# Shaping a nanobody against a chitin-binding type-2 domain-containing protein

The starting design is a 114-residue nanobody that meets its target, a chitin-binding type-2 domain-containing protein, with both its framework and its CDR loops.

Target sequence: MFVLFSCSASDFVCPEEDIAETQCLGPKDCLYPNPQDCNSYIQCTVNADQVTGTPVVMPCQPNNPPLQWNDDTKECDYPENSTCPTGKESNIGS

Starting nanobody: QVQLQESGGGLVQAGGSLRLSCAASGSISDDDTVGWYRQAPGKQREFVAISHDEYTDYAGSVKGRFTISRDNAKNTVYLQMNSLEPEDTAVYYCNVRRGAINYWGQGTQVTVSA

Predicted complex (target, then binder):
């Protein structure tokens, strides 16, 4: 029996150099792949210290078919245009 | 540039209901993705609800209890929260995503007492 765990960005460390350079203010700043789920991405939000960031798992906008992250364009796209390295879905087994 | 302001938070007993509102300073269209996220003390901000065009989705823990809606004529996003539980206690954040740009509100506190 497999227990499906929710996807989490708890171990992701927001790159401080990206925060220092951009403060995550631009439209495509501080967006990263979620290695646990192709149907989402990670957005870092800048903390009050303006040095560190907090990762937030961001689902791709709902669509049929489900969209997947493209890290080259920094957008969710159809699965054939994704950059997800391990297929079109999370690697969590079922 | 879109500015977002959440309202409607407060203290409520378990089993109760609240309706959150998110007023946007600019126009919201069906092409915009709107959503709600929450952050409990000592935890990371987590997804609650999302809407784009005709599609909606919810975190499993809130499905059937929470409903996202929008009124584009009023530039407002809503979260109806029913059957509230103490585990729903958090700061709730409105999110509007336009293309790759994410706009966030400052949050509204929801506290659910046993």
């Amino acid at each position: 029996m497999f227990v499906l765990f929710s996807c989490s960005a708890s171990d992701f460390v927001c790159p401080e150099e990206d925060i220092a350079e951009t403060q995550c203010l631009g439209p495509k700043d501080c967006l990263y792949p979620n290695p646990q789920d192709c149907n989402s991405y990670i957005q870092c939000t800048v903390n009050a210290d303006q040095v560190t960031g907090t990762p937030v798992v961001m689902p791709c906008q709902p669509n049929n078919p489900p969209l997947q992250w493209n890290d080259d364009t920094k957008e969710c796209d159809y699965p054939e245009n994704s950059t997800c390295p391990t297929g079109k879905e999370s690697n969590i087994g079922s | 540039q879109v500015q977002l302001q959440e309202s409607g938070g407060g203290l409520v007993q378990a089993g109760g209901s609240l309706r959150l509102s998110c007023a946007a300073s600019g126009s919201i269209s069906d092409d915009d993705t709107v959503g709600w996220y929450r952050q409990a003390p000592g935890k990371q901000r987590e997804f609650v609800a999302i809407s784009h065009d005709e599609y909606t989705d919810y975190a499993g823990s809130v499905k059937g209890r929470f409903t996202i809606s929008r009124d584009n004529a009023k530039n407002t996003v809503y979260l109806q929260m029913n059957s509230l539980e103490p585990e729903d206690t958090a700061v709730y954040y409105c999110n509007v995503r336009r293309g790759a740009i994410n706009y966030w509100g400052q949050g509204t506190q929801v506290t659910v007492s046993a």

Numbering is sequential along each chain, with no antibody scheme. The framework covers target V56, M58 and P59. CDR1 and CDR2 meet the target's Q61–N64 loop, while CDR3 reaches its P27, K28, Y41 and Q43.

All structures and binding effects here are computed estimates that await experimental testing. Each step makes replacements in the parent, the best design so far.

## A100→S

Binder A100, in CDR3, rests against target K28. Does serine help or harm binding?

It is predicted to help, and the variant becomes the parent. S100 keeps the K28 contact and hydrogen-bonds to the backbone of target K74, so a small polar side chain probably suits this spot.

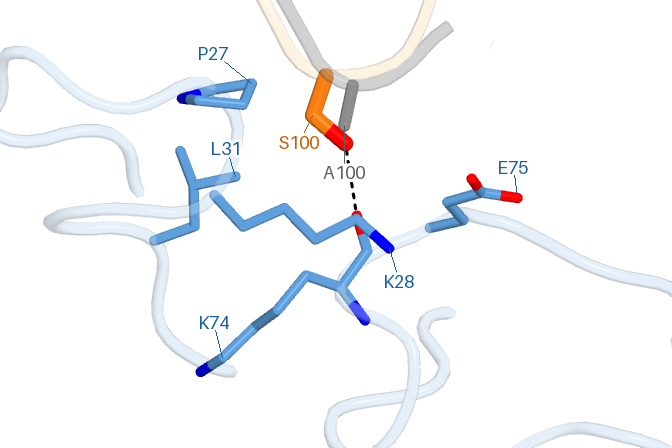
A100→S, with the old side chain gray, the new one orange, and target P27, K28, L31, K74 and E75 blue. In every panel, a dashed line is a polar contact in that particular model; a bond that most other predictions lack is treated as absent in the text.

## T33→I + D57→S + R97→K + I101→L

Binder T33 touches target Q61, D57 grazes P62, and I101 meets P27. Binder R97 lies against target Y41, hydrogen-bonding to it and to the P59 backbone. Which binds more strongly, variant or parent?

The parent does, by prediction. K97 keeps only the Y41 bond, and binder S100 loses its packing against K28. The other replacements preserve their contacts, so these losses may explain the decline, though no replacement is isolated.

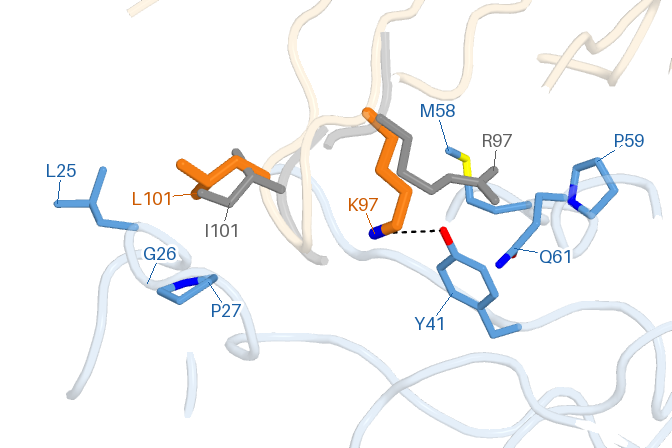
R97→K + I101→L near target P27, Y41 and P59.

## Y55→L + R97→E

Binder Y55, in CDR2, spans target P62, N63 and N64, while R97 bonds to Y41 and P59. In what direction, if any, does this pair move binding?

Predicted binding moves upward, and both replacements carry forward. L55 retains P62 and N63, E97 only skims Y41, and binder H52 leaves P62. However, binder S100 gains a backbone-to-backbone hydrogen bond with target K28. CDR3 may settle more favorably, but neither replacement can claim the gain alone.

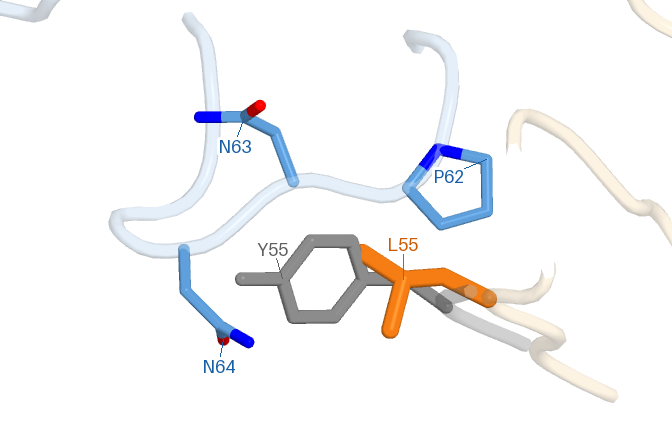
Y55→L beside target P62, N63 and N64.

## L55→K

Binder L55 lies against target P62 and N63. Is lysine a help or a harm?

Neither, really, in the prediction, so the parent stays. K55 touches only P62, and binder I50 loses target P59. Hydrogen bonds from binder Q44 to the target's S10 backbone and from N102 to Y41 may compensate.

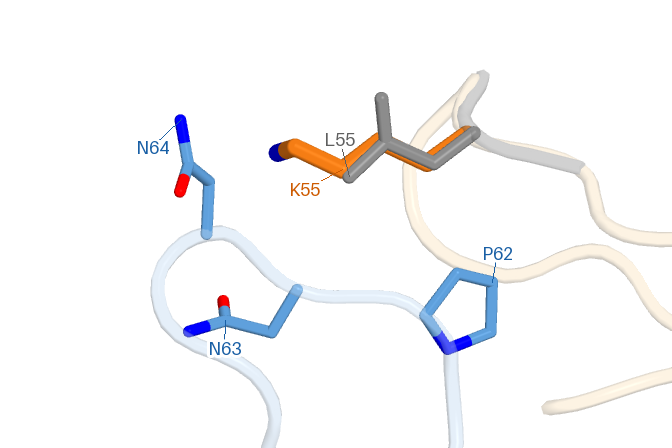
L55→K beside target P62, N63 and N64.

## T33→D

Binder T33, in CDR1, sits against target Q61. Which binds more strongly, the aspartate variant or the parent?

The parent is predicted to be far stronger. The variant cannot be placed reliably on the target, so its contacts are unknown. Trading threonine's methyl and hydroxyl for a charged group may be costly where water is partly excluded.

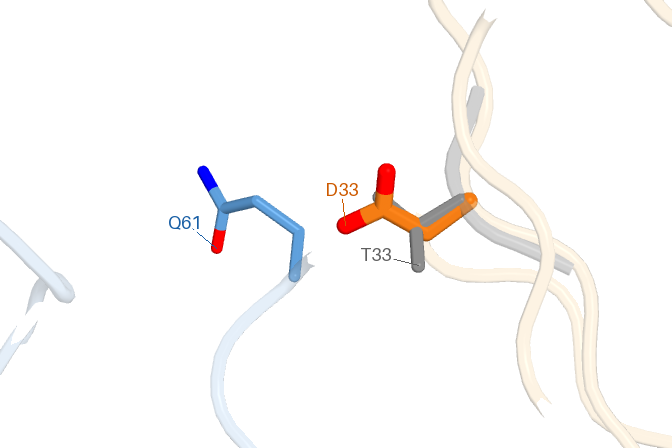
T33→D with target Q61.

## T33→I + I50→V + S100→T + I101→H

Binder T33 meets target Q61, I50 covers P59 and P62, S100 bonds to K28, and I101 touches P27. Which way, if any, does binding move?

Sharply downward, as computed. No dependable bound arrangement emerges, so contacts cannot tell us which replacement matters.

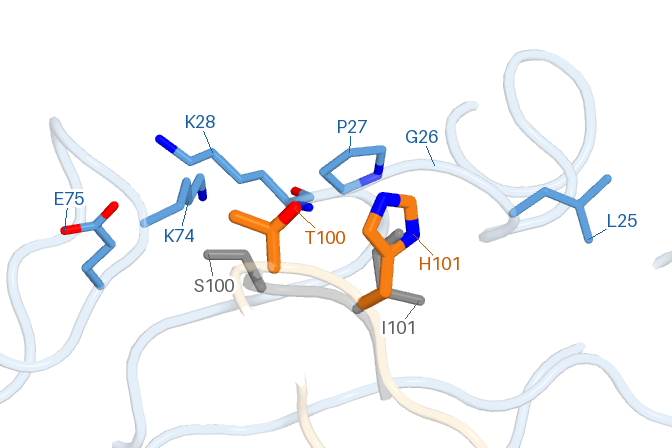
S100→T + I101→H, overlaid on the parent's pose, near target P27, K28, K74 and E75.

## I50→L + L55→F

Binder I50 contacts target P59 and P62, and L55 contacts P62 and N63. Do these hydrophobic replacements help or harm?

They greatly harm predicted binding. Yet L50 keeps both prolines, F55 extends to N64, and binder D57 closes against P62. The contacts do not explain the loss: touching more of the target need not mean fitting it better.

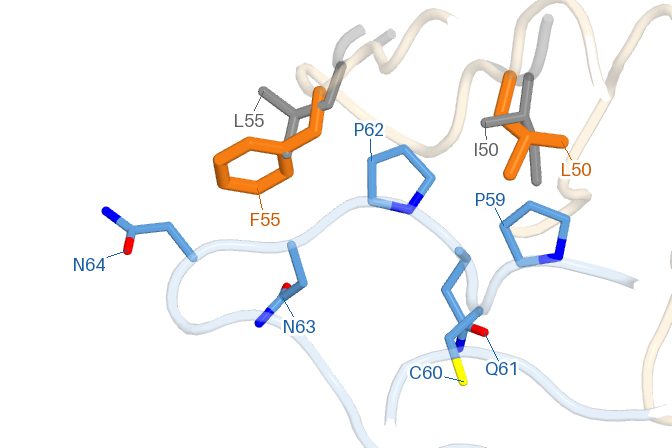
I50→L + L55→F along target P59 through N64.

## T33→S + D57→S + S100→T + N102→S

Binder T33 touches target Q61, D57 brushes P62, S100 bonds to K28, and N102 rests on Q43. How does the variant compare with the parent?

The parent is expected to bind much more strongly. S33 and S102 hardly reach their partners, S57 remains marginal, and T100 lacks the backbone bond to K28. Thinner packing and the missing bond plausibly add up.

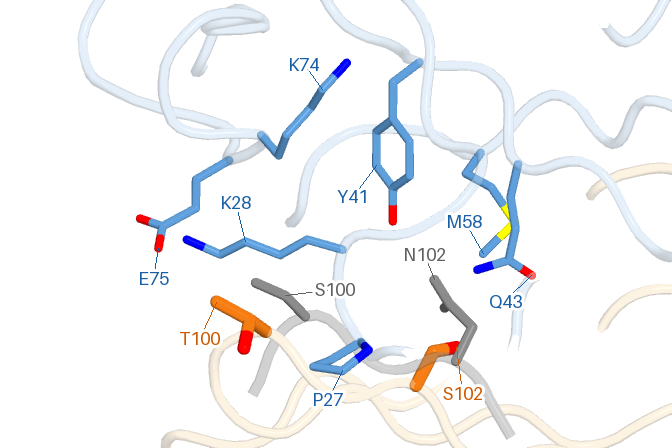
S100→T + N102→S near target K28, Y41 and Q43.

## L55→V

Binder L55 reaches target P62 and N63. In what direction, if any, does the shorter valine take binding?

Downward, in the prediction. V55 keeps only P62, and binder I50 loses target P59. Lysine has the same losses without a penalty, so they are not the whole explanation. Valine may simply be too short.

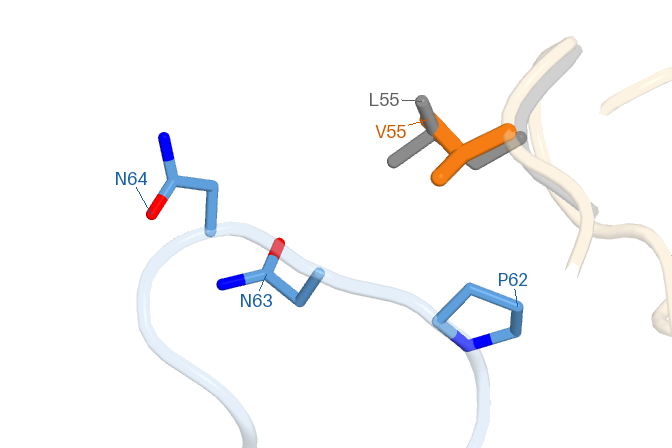
L55→V beside target P62, N63 and N64.

## S100→T

Binder S100 nestles against target K28, with their backbones hydrogen-bonded. Does threonine alone help or harm?

It harms modelled binding. T100 touches target K28 and E75, but the backbone bond disappears. The added methyl group probably shifts the loop out of bonding position.

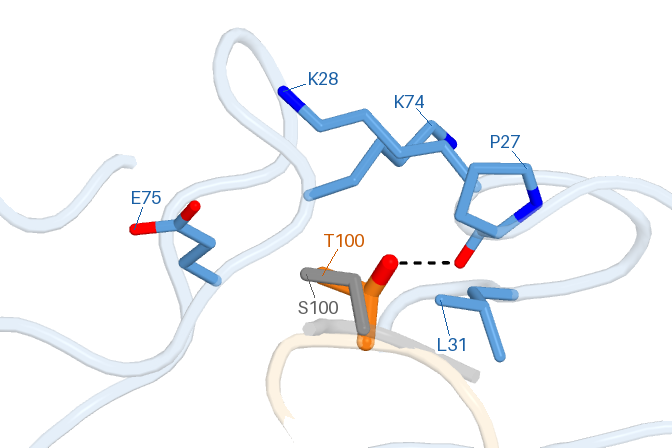
S100→T near target K28, K74 and E75.

## I50→W + T56→I + N95→I + G99→N

Binder I50 covers target P59 and P62, while T56, N95 and G99 only graze P62, M58 and P27, respectively. Which is stronger, variant or parent?

The parent, by a wide predicted margin. W50 bonds to the P59 backbone and lies against Q61 and P62, while the other replacements offer little contact. Binder H52 shifts from Q61 to P62, Y37 loses P59, and S100 loses its K28 bond. Tryptophan's bulk may disturb the interface, although it is not tested alone.

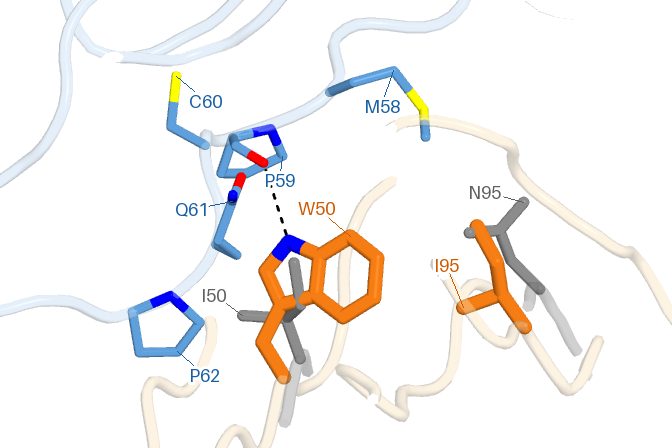
I50→W + N95→I along target M58 through P62.

## L55→Y + E97→Y + G99→D + N102→H

Binder L55 meets target P62 and N63, E97 skims Y41, G99 skims P27, and N102 touches Q43. Where does this combination send binding?

Far downward, by prediction. Y55 adds N64, and H102 bonds to Y41 and touches M58, but Y97 and D99 find no lasting partner. Binder S100 loses both its bond and its packing with target K28, which may outweigh the gains.

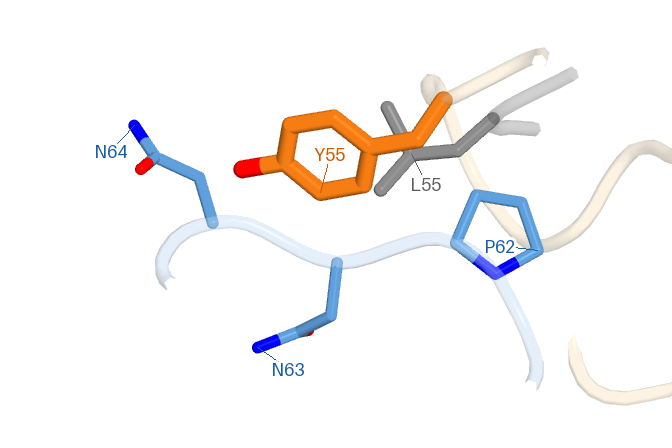
L55→Y beside target P62, N63 and N64.

## G99→S

Binder G99 scarcely reaches target P27. Does adding a small side chain help or harm?

Neither: computed binding is about the same, and the parent stays. S99 also just brushes P27, suggesting that this position contributes little directly.

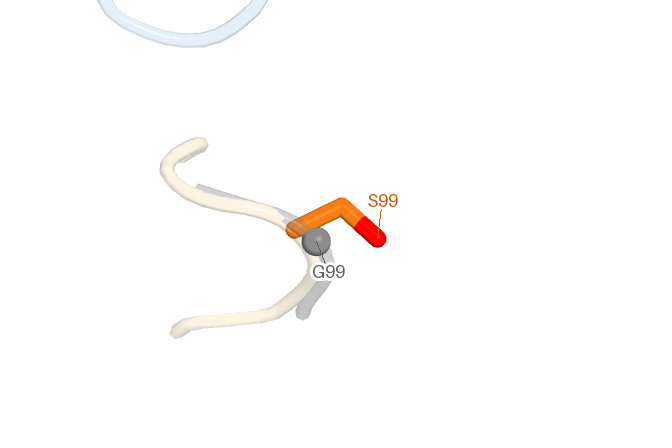
G99→S, with no target residue close enough to draw.

## D53→G + R98→K + G99→D + N102→H

Binder D53 and R98 have no consistent target partner, G99 grazes target P27, and N102 rests on Q43. Which binds more strongly, variant or parent?

The variant is predicted to be stronger and becomes the parent. H102 hydrogen-bonds to Y41 and fits against both Y41 and Q43, while binder Q44 bonds to the target backbone at A9 and S10. Histidine's polar ring plausibly contributes, but it is not isolated, and G99→D + N102→H also appears in a much poorer combination.

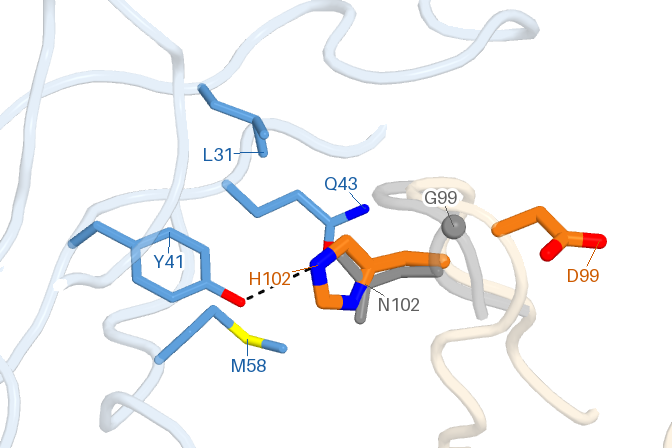
G99→D + N102→H near target L31, Y41, Q43 and M58.

## T33→Y

Binder T33 still touches target Q61. In what direction, if any, does tyrosine move binding?

Steeply downward, as modelled, with no trustworthy placement on the target. The ring may be too large for the space beside Q61.

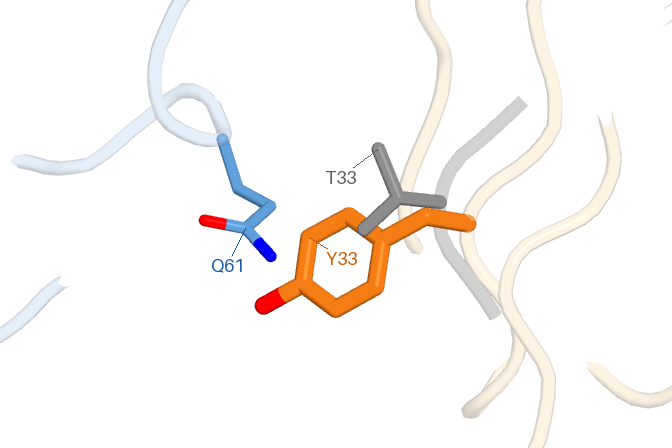
T33→Y with target Q61.

## L55→I

Binder L55 leans on target P62 and N63. Does its isomer help or harm?

Neither, according to the prediction, so leucine stays. I55 keeps both contacts, suggesting that branching matters little at this size.

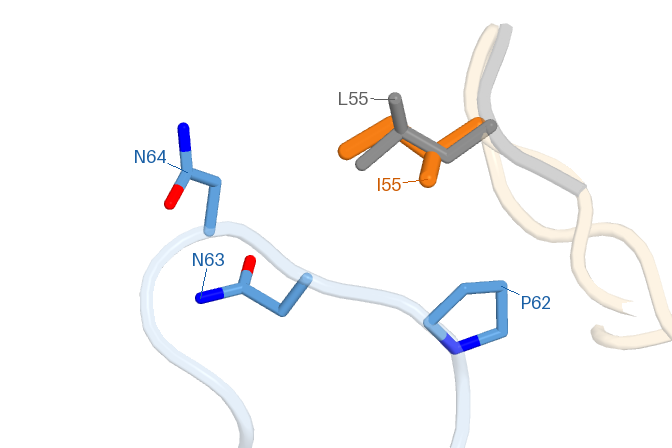
L55→I beside target P62, N63 and N64.

## E97→T + H102→Y

Binder E97 brushes target Y41, while H102 bonds to Y41 and lies against it and Q43. Is variant or parent stronger?

Their predicted binding looks equivalent, and the parent stays. T97 has no stable contact. Y102 preserves histidine's interactions and adds target L31 and M58, so either polar ring seems able to serve here.

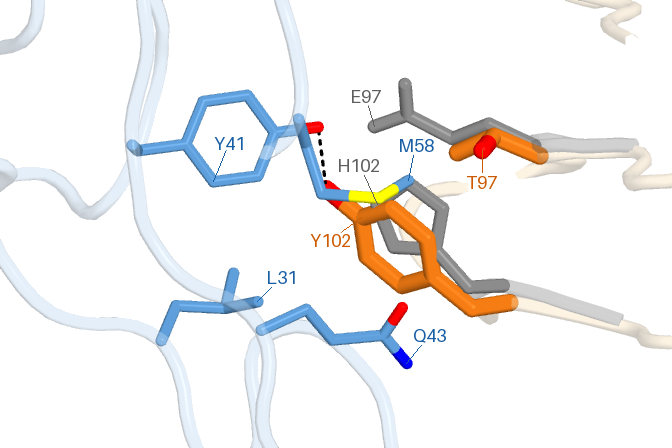
E97→T + H102→Y near target L31, Y41, Q43 and M58.

## The final design

The best design comes from step 14 and carries D53→G + Y55→L + R97→E + R98→K + G99→D + A100→S + N102→H. It is predicted to bind far better than the start, with a confidently modelled interface.

Final sequence: QVQLQESGGGLVQAGGSLRLSCAASGSISDDDTVGWYRQAPGKQREFVAISHGELTDYAGSVKGRFTISRDNAKNTVYLQMNSLEPEDTAVYYCNVEKDSIHYWGQGTQVTVSA

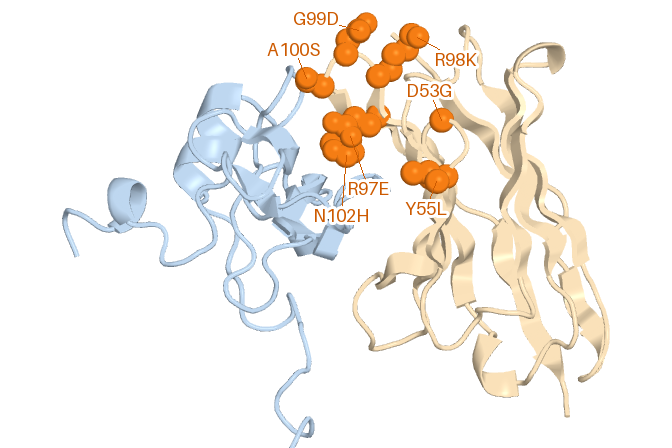
The final complex, with the target pale blue, the binder pale orange, and side chains that differ from the start as orange spheres.

## What this target wants

The favored designs rest on binder Y37, R45, F47 and W104, which cover target V56, M58 and P59, with binder Q44 reaching A9 and S10. No step tests these framework positions.

In the binder's loops, the predictions favor threonine at 33 against target Q61, isoleucine at 50 against P59 and P62, and leucine or isoleucine at 55, where lysine is also tolerated. In CDR3, they favor serine at 100, with its backbone bonded to target K28, and a hydrogen-bonding ring at 102 beside Y41. Binder I101 stays against target P27, although the evidence for 50, 101 and 102 comes only from combined replacements.

The predictions argue against aspartate or tyrosine at 33, valine at 55 and threonine at 100. Combinations that put an aromatic ring at 50 or 55 also fare poorly, as does every placed variant that gives up the backbone bond to K28, even when it gains contacts elsewhere.